Mutating a minibinder against a MarR family regulator

The starting design is a 67-residue minibinder that rests its first and third helices against a MarR family winged helix-turn-helix transcriptional regulator from Gryllotalpicola. All structures and binding effects here are computed estimates, untested by experiment.

Target sequence: MSASIDFFNELVRAEILVYNGVDARMKAEHGVTVGTIEILSLIDSTEHARVDDIVRALDLRVGTASKIIDRYASAGWVERLPNPDDRRSSWIVLTDAGAKVLAEGRPAFEASVRDLVSGLSHSELRTLRTLLVKLAASIEAGQPS

Starting binder sequence: MEEELEEEYNYRLRRAYHAGKSSGNKSEAVRAMIEAFEAYKSKIDAGDPLFLQDEDEFFILLDRLLR

Folding the sequences together gives this model.
């Protein structure tokens, strides 16, 4: 019991520390959050992206995703284009400014993650990644641990 | 100064989110998240581009908590 609870608490603590550490570096150096890079990356990698693609990929309500896209449009990072297949929806595309933010943000995100986890050796990081993958697969399959 | 406020807020927000997910006490988690967000918002310029992105993240986490 206590060992399992300790593991749970440390997993949550580690996730928060890594996420917020990367986020702080991204904000300080590039003026964008990790969440902004994630969403811009999804739009860039999705052919004919629509709000529903963001809803499904990120597990959001339609209203939340739509408001975020409106704000990105106001920031000049995306634009809505007419969808020839469905006049009631729009395609979402990156502007040149949005593409620039993403092109700079991706390597900065990678570098920030690398710096934050640098307290672990390459071997330790590899082992940790393997164990996390195994744990997630076990949970998703519904198998007893 | 603003960086410290932002870091404290983000830690507080995510702690509350995870506590709600693990305990199943969603109403207390929502209350704690809103309290953290409102305290942070009261100290930041509403038009600040970094605040607007933090606001996006707040609503993302709220959606995920409540689903």

On binder helix 1, Y11, R14, R15 and H18 gather around target I16, while E6 pairs with target K27. On helix 3, Q53 hydrogen bonds to the target loop around T33, and I60 covers target L60 and I68. Binder D54, D56 and D63 form salt bridges with target K27, R71 and R61, respectively.

1. What happens when the binder takes D54N and R64F, both on helix 3? Result: Predicted affinity decreases sharply. Binder D54 pairs with target K27, and binder R64 hydrogen bonds to the backbone of target L58. Asparagine lacks the charge for the first interaction and phenylalanine the donor for the second. Either loss could matter, but the model cannot place the variant reliably.

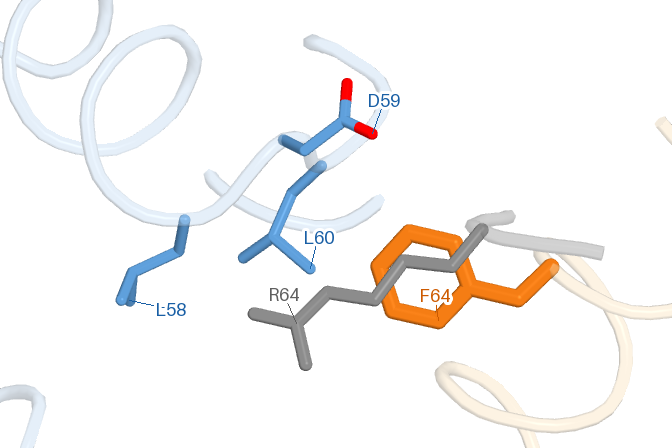
R64F is shown near target L58, D59 and L60, with the old side chain gray, the new one orange and target residues blue. Each close-up shows one of several predicted models, with close polar atoms joined by dashes; the text follows the consensus of the predictions, so the two can differ.

2. How does D56Q, on helix 3, fare alone? Result: The variant is far less likely to bind, by the model. Binder D56 lies against target I68 and forms a salt bridge with target R71. No dependable arrangement emerges with the longer, neutral glutamine, which suggests that a short acidic side chain suits this spot.

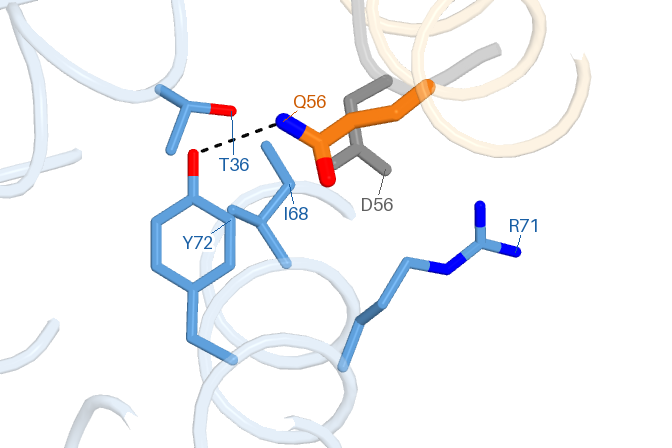
D56Q is shown with target T36, I68, R71 and Y72.

3. What does R64Q do near the end of helix 3? Result: It comes out ahead in the prediction and becomes the running best. Glutamine keeps the hydrogen bond to the backbone of target L58, since a neutral amide can donate one too. That unchanged contact does not explain the gain.

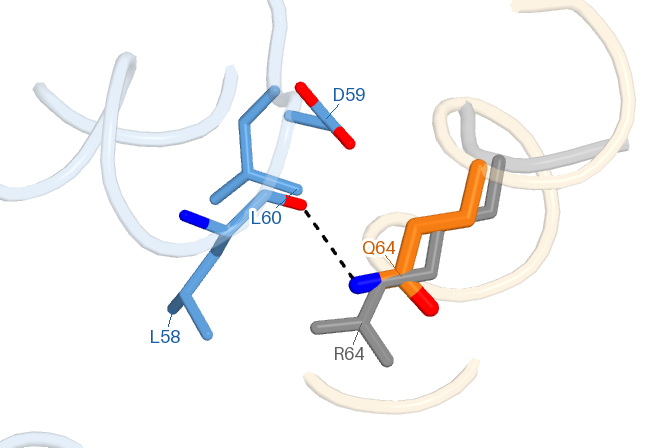
R64Q appears beside target L58, D59 and L60.

4. With Q64 carried forward, what comes of E6Y and N10L on helix 1? Result: Predicted affinity decreases. Binder Y6 gives up the salt bridge to target K27, instead hydrogen bonding to target D23 and lying along D23, A24 and K27. Binder L10 trades a backbone hydrogen bond with target N20 for packing against N20 and D23, and binder E57 gains a hydrogen bond to target T33. The new contacts apparently fail to compensate, though neither mutation can be singled out.

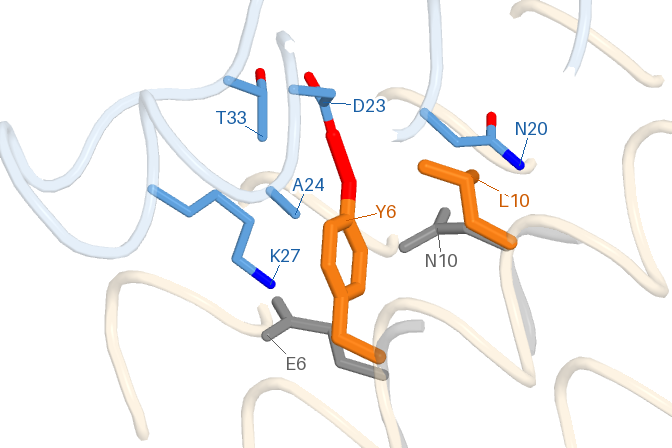
E6Y and N10L are drawn with target N20, D23, A24, K27 and T33.

5. What if neighboring acids on helix 3 are replaced, through D56V and E57Q? Result: The pair falls far behind in the prediction. Binder V56 touches target I68, R71 and now Y72, but cannot form the salt bridge. Binder position 57 only grazes target Y19 and G35, before and after. Together with round 2, this points to the lost pairing with target R71, although E57Q may contribute.

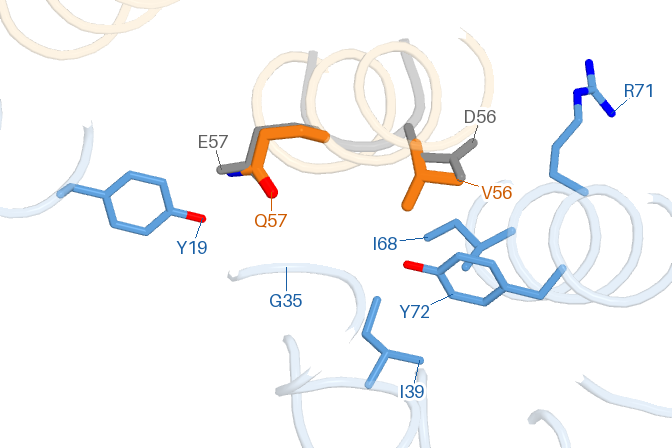
D56V and E57Q are shown among target Y19, G35, I39, I68, R71 and Y72.

6. How does helix 1 respond to R14Y? Result: By the model, binding becomes much less likely. Binder R14 lies across target I16 and Y19 and hydrogen bonds to the latter. A rigid ring probably cannot reproduce arginine's flexible reach and polar tip, though the variant's placement is too uncertain to tell.

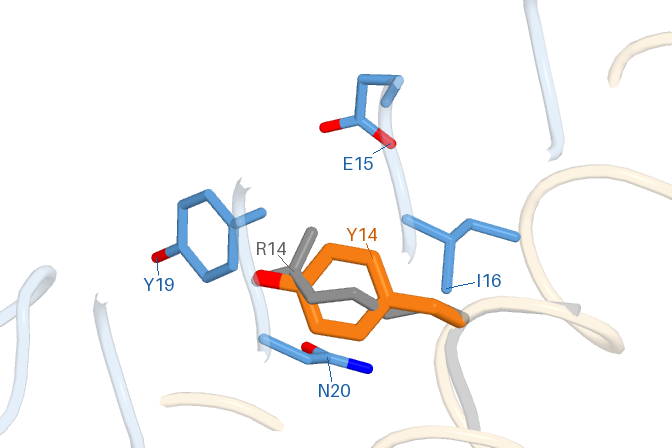
R14Y, laid onto the earlier design's pose, is shown with target E15, I16, Y19 and N20.

7. What follows from N10A on helix 1 and L50I on helix 3? Result: Predicted affinity increases, and both join the running best. Binder A10 keeps the backbone hydrogen bond to target N20 and adds packing against it. Binder I50 meets target K27 and G31, as leucine does. Alanine's small size and preference for helices may help, but this round cannot divide the credit.

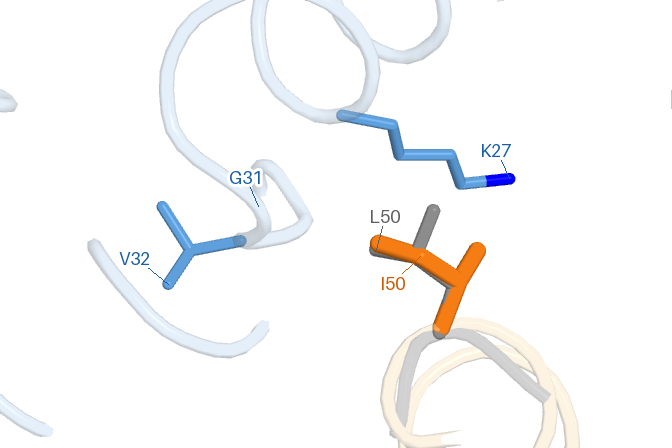
L50I is drawn beside target K27, G31 and V32.

8. Where does L52Q, on helix 3, leave the design? Result: The prediction is about level, so L52 stays. Both side chains rest against target R71, suggesting that this contact does not require a purely hydrophobic residue.

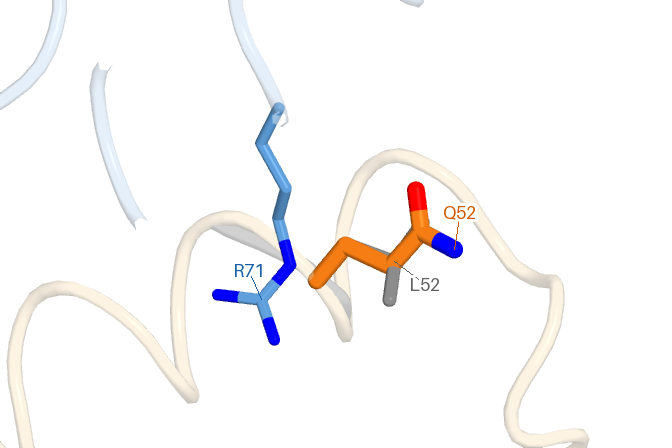
L52Q is shown next to target R71.

9. What about L52M together with its neighbor Q53R? Result: Predicted affinity decreases steeply. Binder M52 still meets target R71. Binder Q53 hydrogen bonds to target T36 and the backbone of G31 and T33, while fitting against V32, T33 and W77; arginine retains only the W77 contact. Given the tolerance at position 52 in round 8, losing this network is the likelier cause, though binder R14 also loses its hydrogen bond to target Y19.

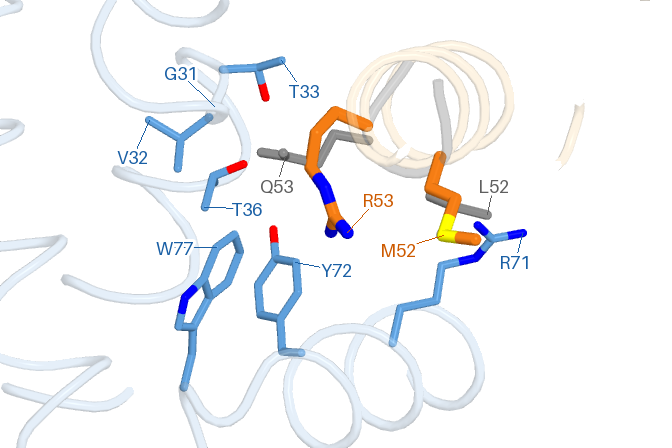
Q53R and L52M appear with target G31, V32, T33, T36, R71, Y72 and W77.

10. How do E6Y and A10R on helix 1 combine with G47D in a loop? Result: The variant comes out far behind in the prediction. Binder E6 by now only brushes target K27, whereas Y6 lies against it and hydrogen bonds to target D23. Binder R10 contacts target Y19 and N20 but loses the backbone hydrogen bond, and binder R14 loses its bond to Y19. Binder position 47 makes no lasting contact either way. As in round 4, bulk at position 10 may be unwelcome, but both rounds also contain E6Y.

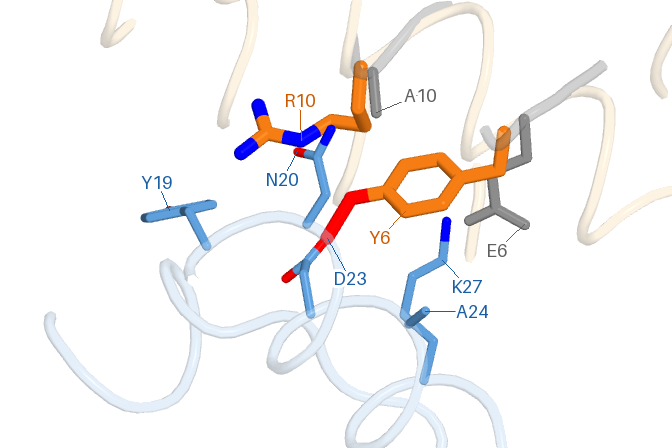
A10R and E6Y are shown with target Y19, N20, D23, A24 and K27.

11. What is the effect of E6G and R15I on helix 1, plus D56H on helix 3? Result: This design is much less likely to bind, by the model. Binder G6 has no stable target contact, and I15 sits more fully against target I16 than arginine does. Binder H56 touches target I68, R71 and Y72 without the salt bridge. That loss fits rounds 2 and 5, though glycine may also loosen helix 1.

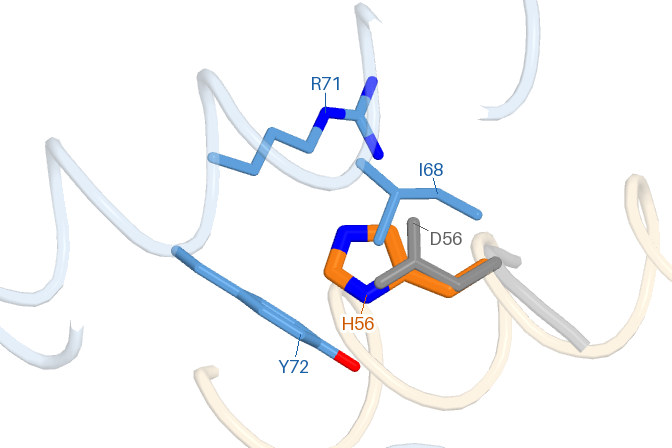
D56H is drawn with target I68, R71 and Y72.

12. What happens with E6Q, E7N and Y11D, all on helix 1? Result: The trio comes out ahead in the prediction and enters the running best. Binder Q6 still skims target K27, N7 comes just within reach of target A24, and D11 replaces tyrosine's packing on target I16 with glancing contact at I16 and N20. Binder R14 gains a salt bridge to target E15, but that also appears in rounds 4, 5, 9 and 10, so the contacts offer no clear explanation.

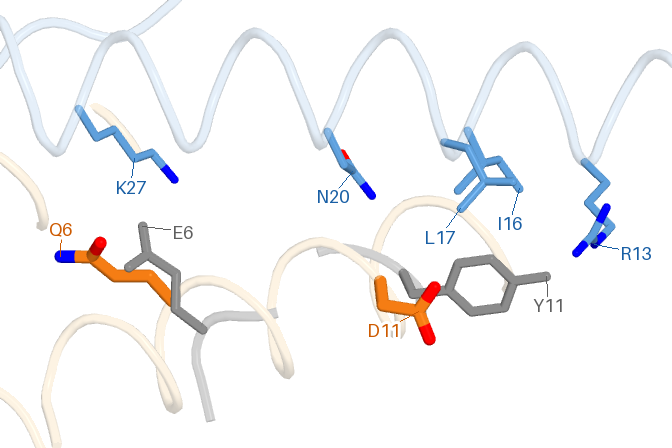
Y11D and E6Q appear with target R13, I16, L17, N20 and K27.

13. How does H18K, farther along helix 1, compare? Result: Predicted affinity is essentially unchanged, and H18 stays. Lysine keeps the packing against target V12 and I16 and replaces the hydrogen bond to target E15 with a salt bridge. Meanwhile, binder R14 loses its own bridge to E15, and binder E57 loses a hydrogen bond to target Y19, so gains and losses may cancel.

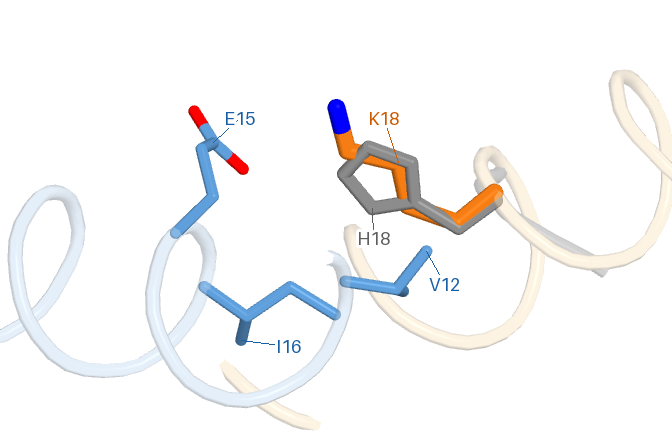
H18K is shown beside target V12, E15 and I16.

14. What do D54S, D63V and Q64W do on helix 3? Result: There is a large decrease in predicted affinity, with no trustworthy bound arrangement. In the running best, binder D63 pairs with target R61 and hydrogen bonds to its backbone and to target T64, which valine's side chain cannot do. Binder S54 cannot form the salt bridge to target K27, and W64 brings bulk beside target L58. Any of these could be responsible.

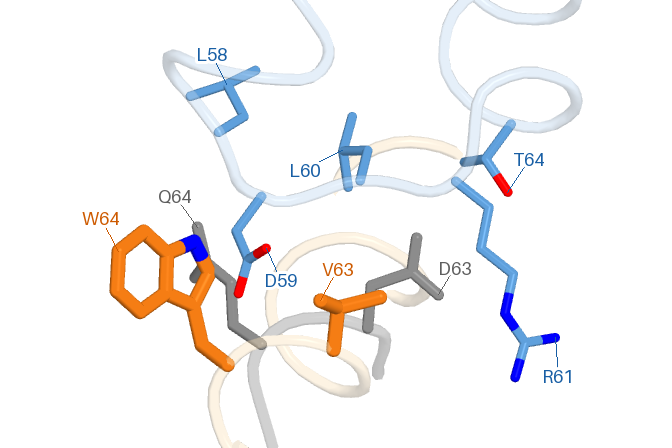
D63V and Q64W are drawn with target L58, D59, L60, R61 and T64.

15. What if helix 3 takes Q53N and D63G? Result: The model finds binding far less likely and settles on no clear placement. Asparagine keeps the amide of binder Q53 but may be too short to reach the backbone of target G31 and T33. Glycine removes the side chain that engages target R61 and T64. The two effects cannot be separated.

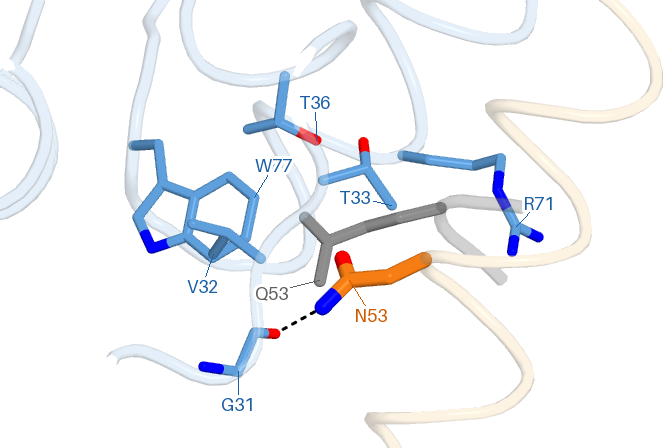
Q53N is shown among target G31, V32, T33, T36, R71 and W77.

16. How do the adjacent mutations Q53H and D54S fare? Result: They land far behind in the prediction, leaving the binder's position unresolved. Histidine's ring may not match glutamine's hydrogen bonding geometry at the target loop, and serine lacks the charge to pair with target K27. Either could account for the drop.

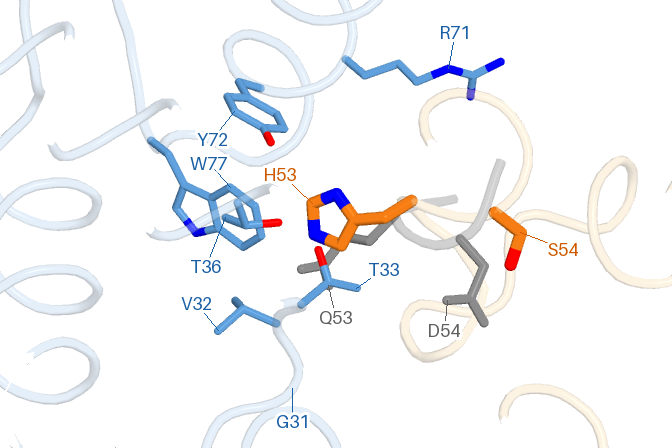
Q53H and D54S appear with target G31, V32, T33, T36, R71, Y72 and W77.

The overall best is the design from round 12, which carries E6Q, E7N, N10A, Y11D, L50I and R64Q. It comes out far ahead of the start in the prediction, with a confidently modeled interface.

Final binder sequence: MEEELQNEYADRLRRAYHAGKSSGNKSEAVRAMIEAFEAYKSKIDAGDPIFLQDEDEFFILLDQLLR

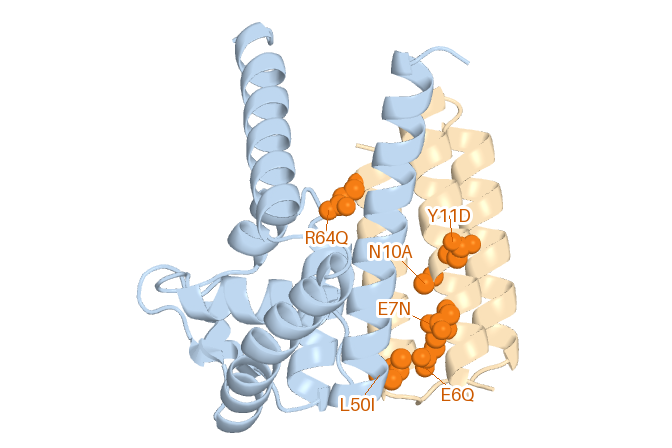
The whole final complex is shown with the target pale blue, the binder pale orange and side chains that differ from the start as orange spheres.

Against this target, the predictions favor a binder whose helix 3 offers aspartates at 54, 56 and 63 to target K27, R71 and R61, and a glutamine at 53 to the target loop around T33. The evidence is most direct for D56, since the others change only in combinations. Glutamine is preferred to arginine at binder position 64, while 52 accepts leucine or glutamine. Binder I50 and I60 supply hydrophobic packing and R67 pairs with target D59, though I60 and R67 are never varied.

On helix 1, the predictions favor arginine at 14, reaching across target E15, I16 and Y19, with histidine or lysine at 18. A small residue at 10 and polar ones at 6, 7 and 11 belong to favored combinations. The changes to avoid, by the model, are tyrosine at 14 and those that remove the aspartate salt bridges or the hydrogen bonds of Q53, even when the replacement touches more of the target.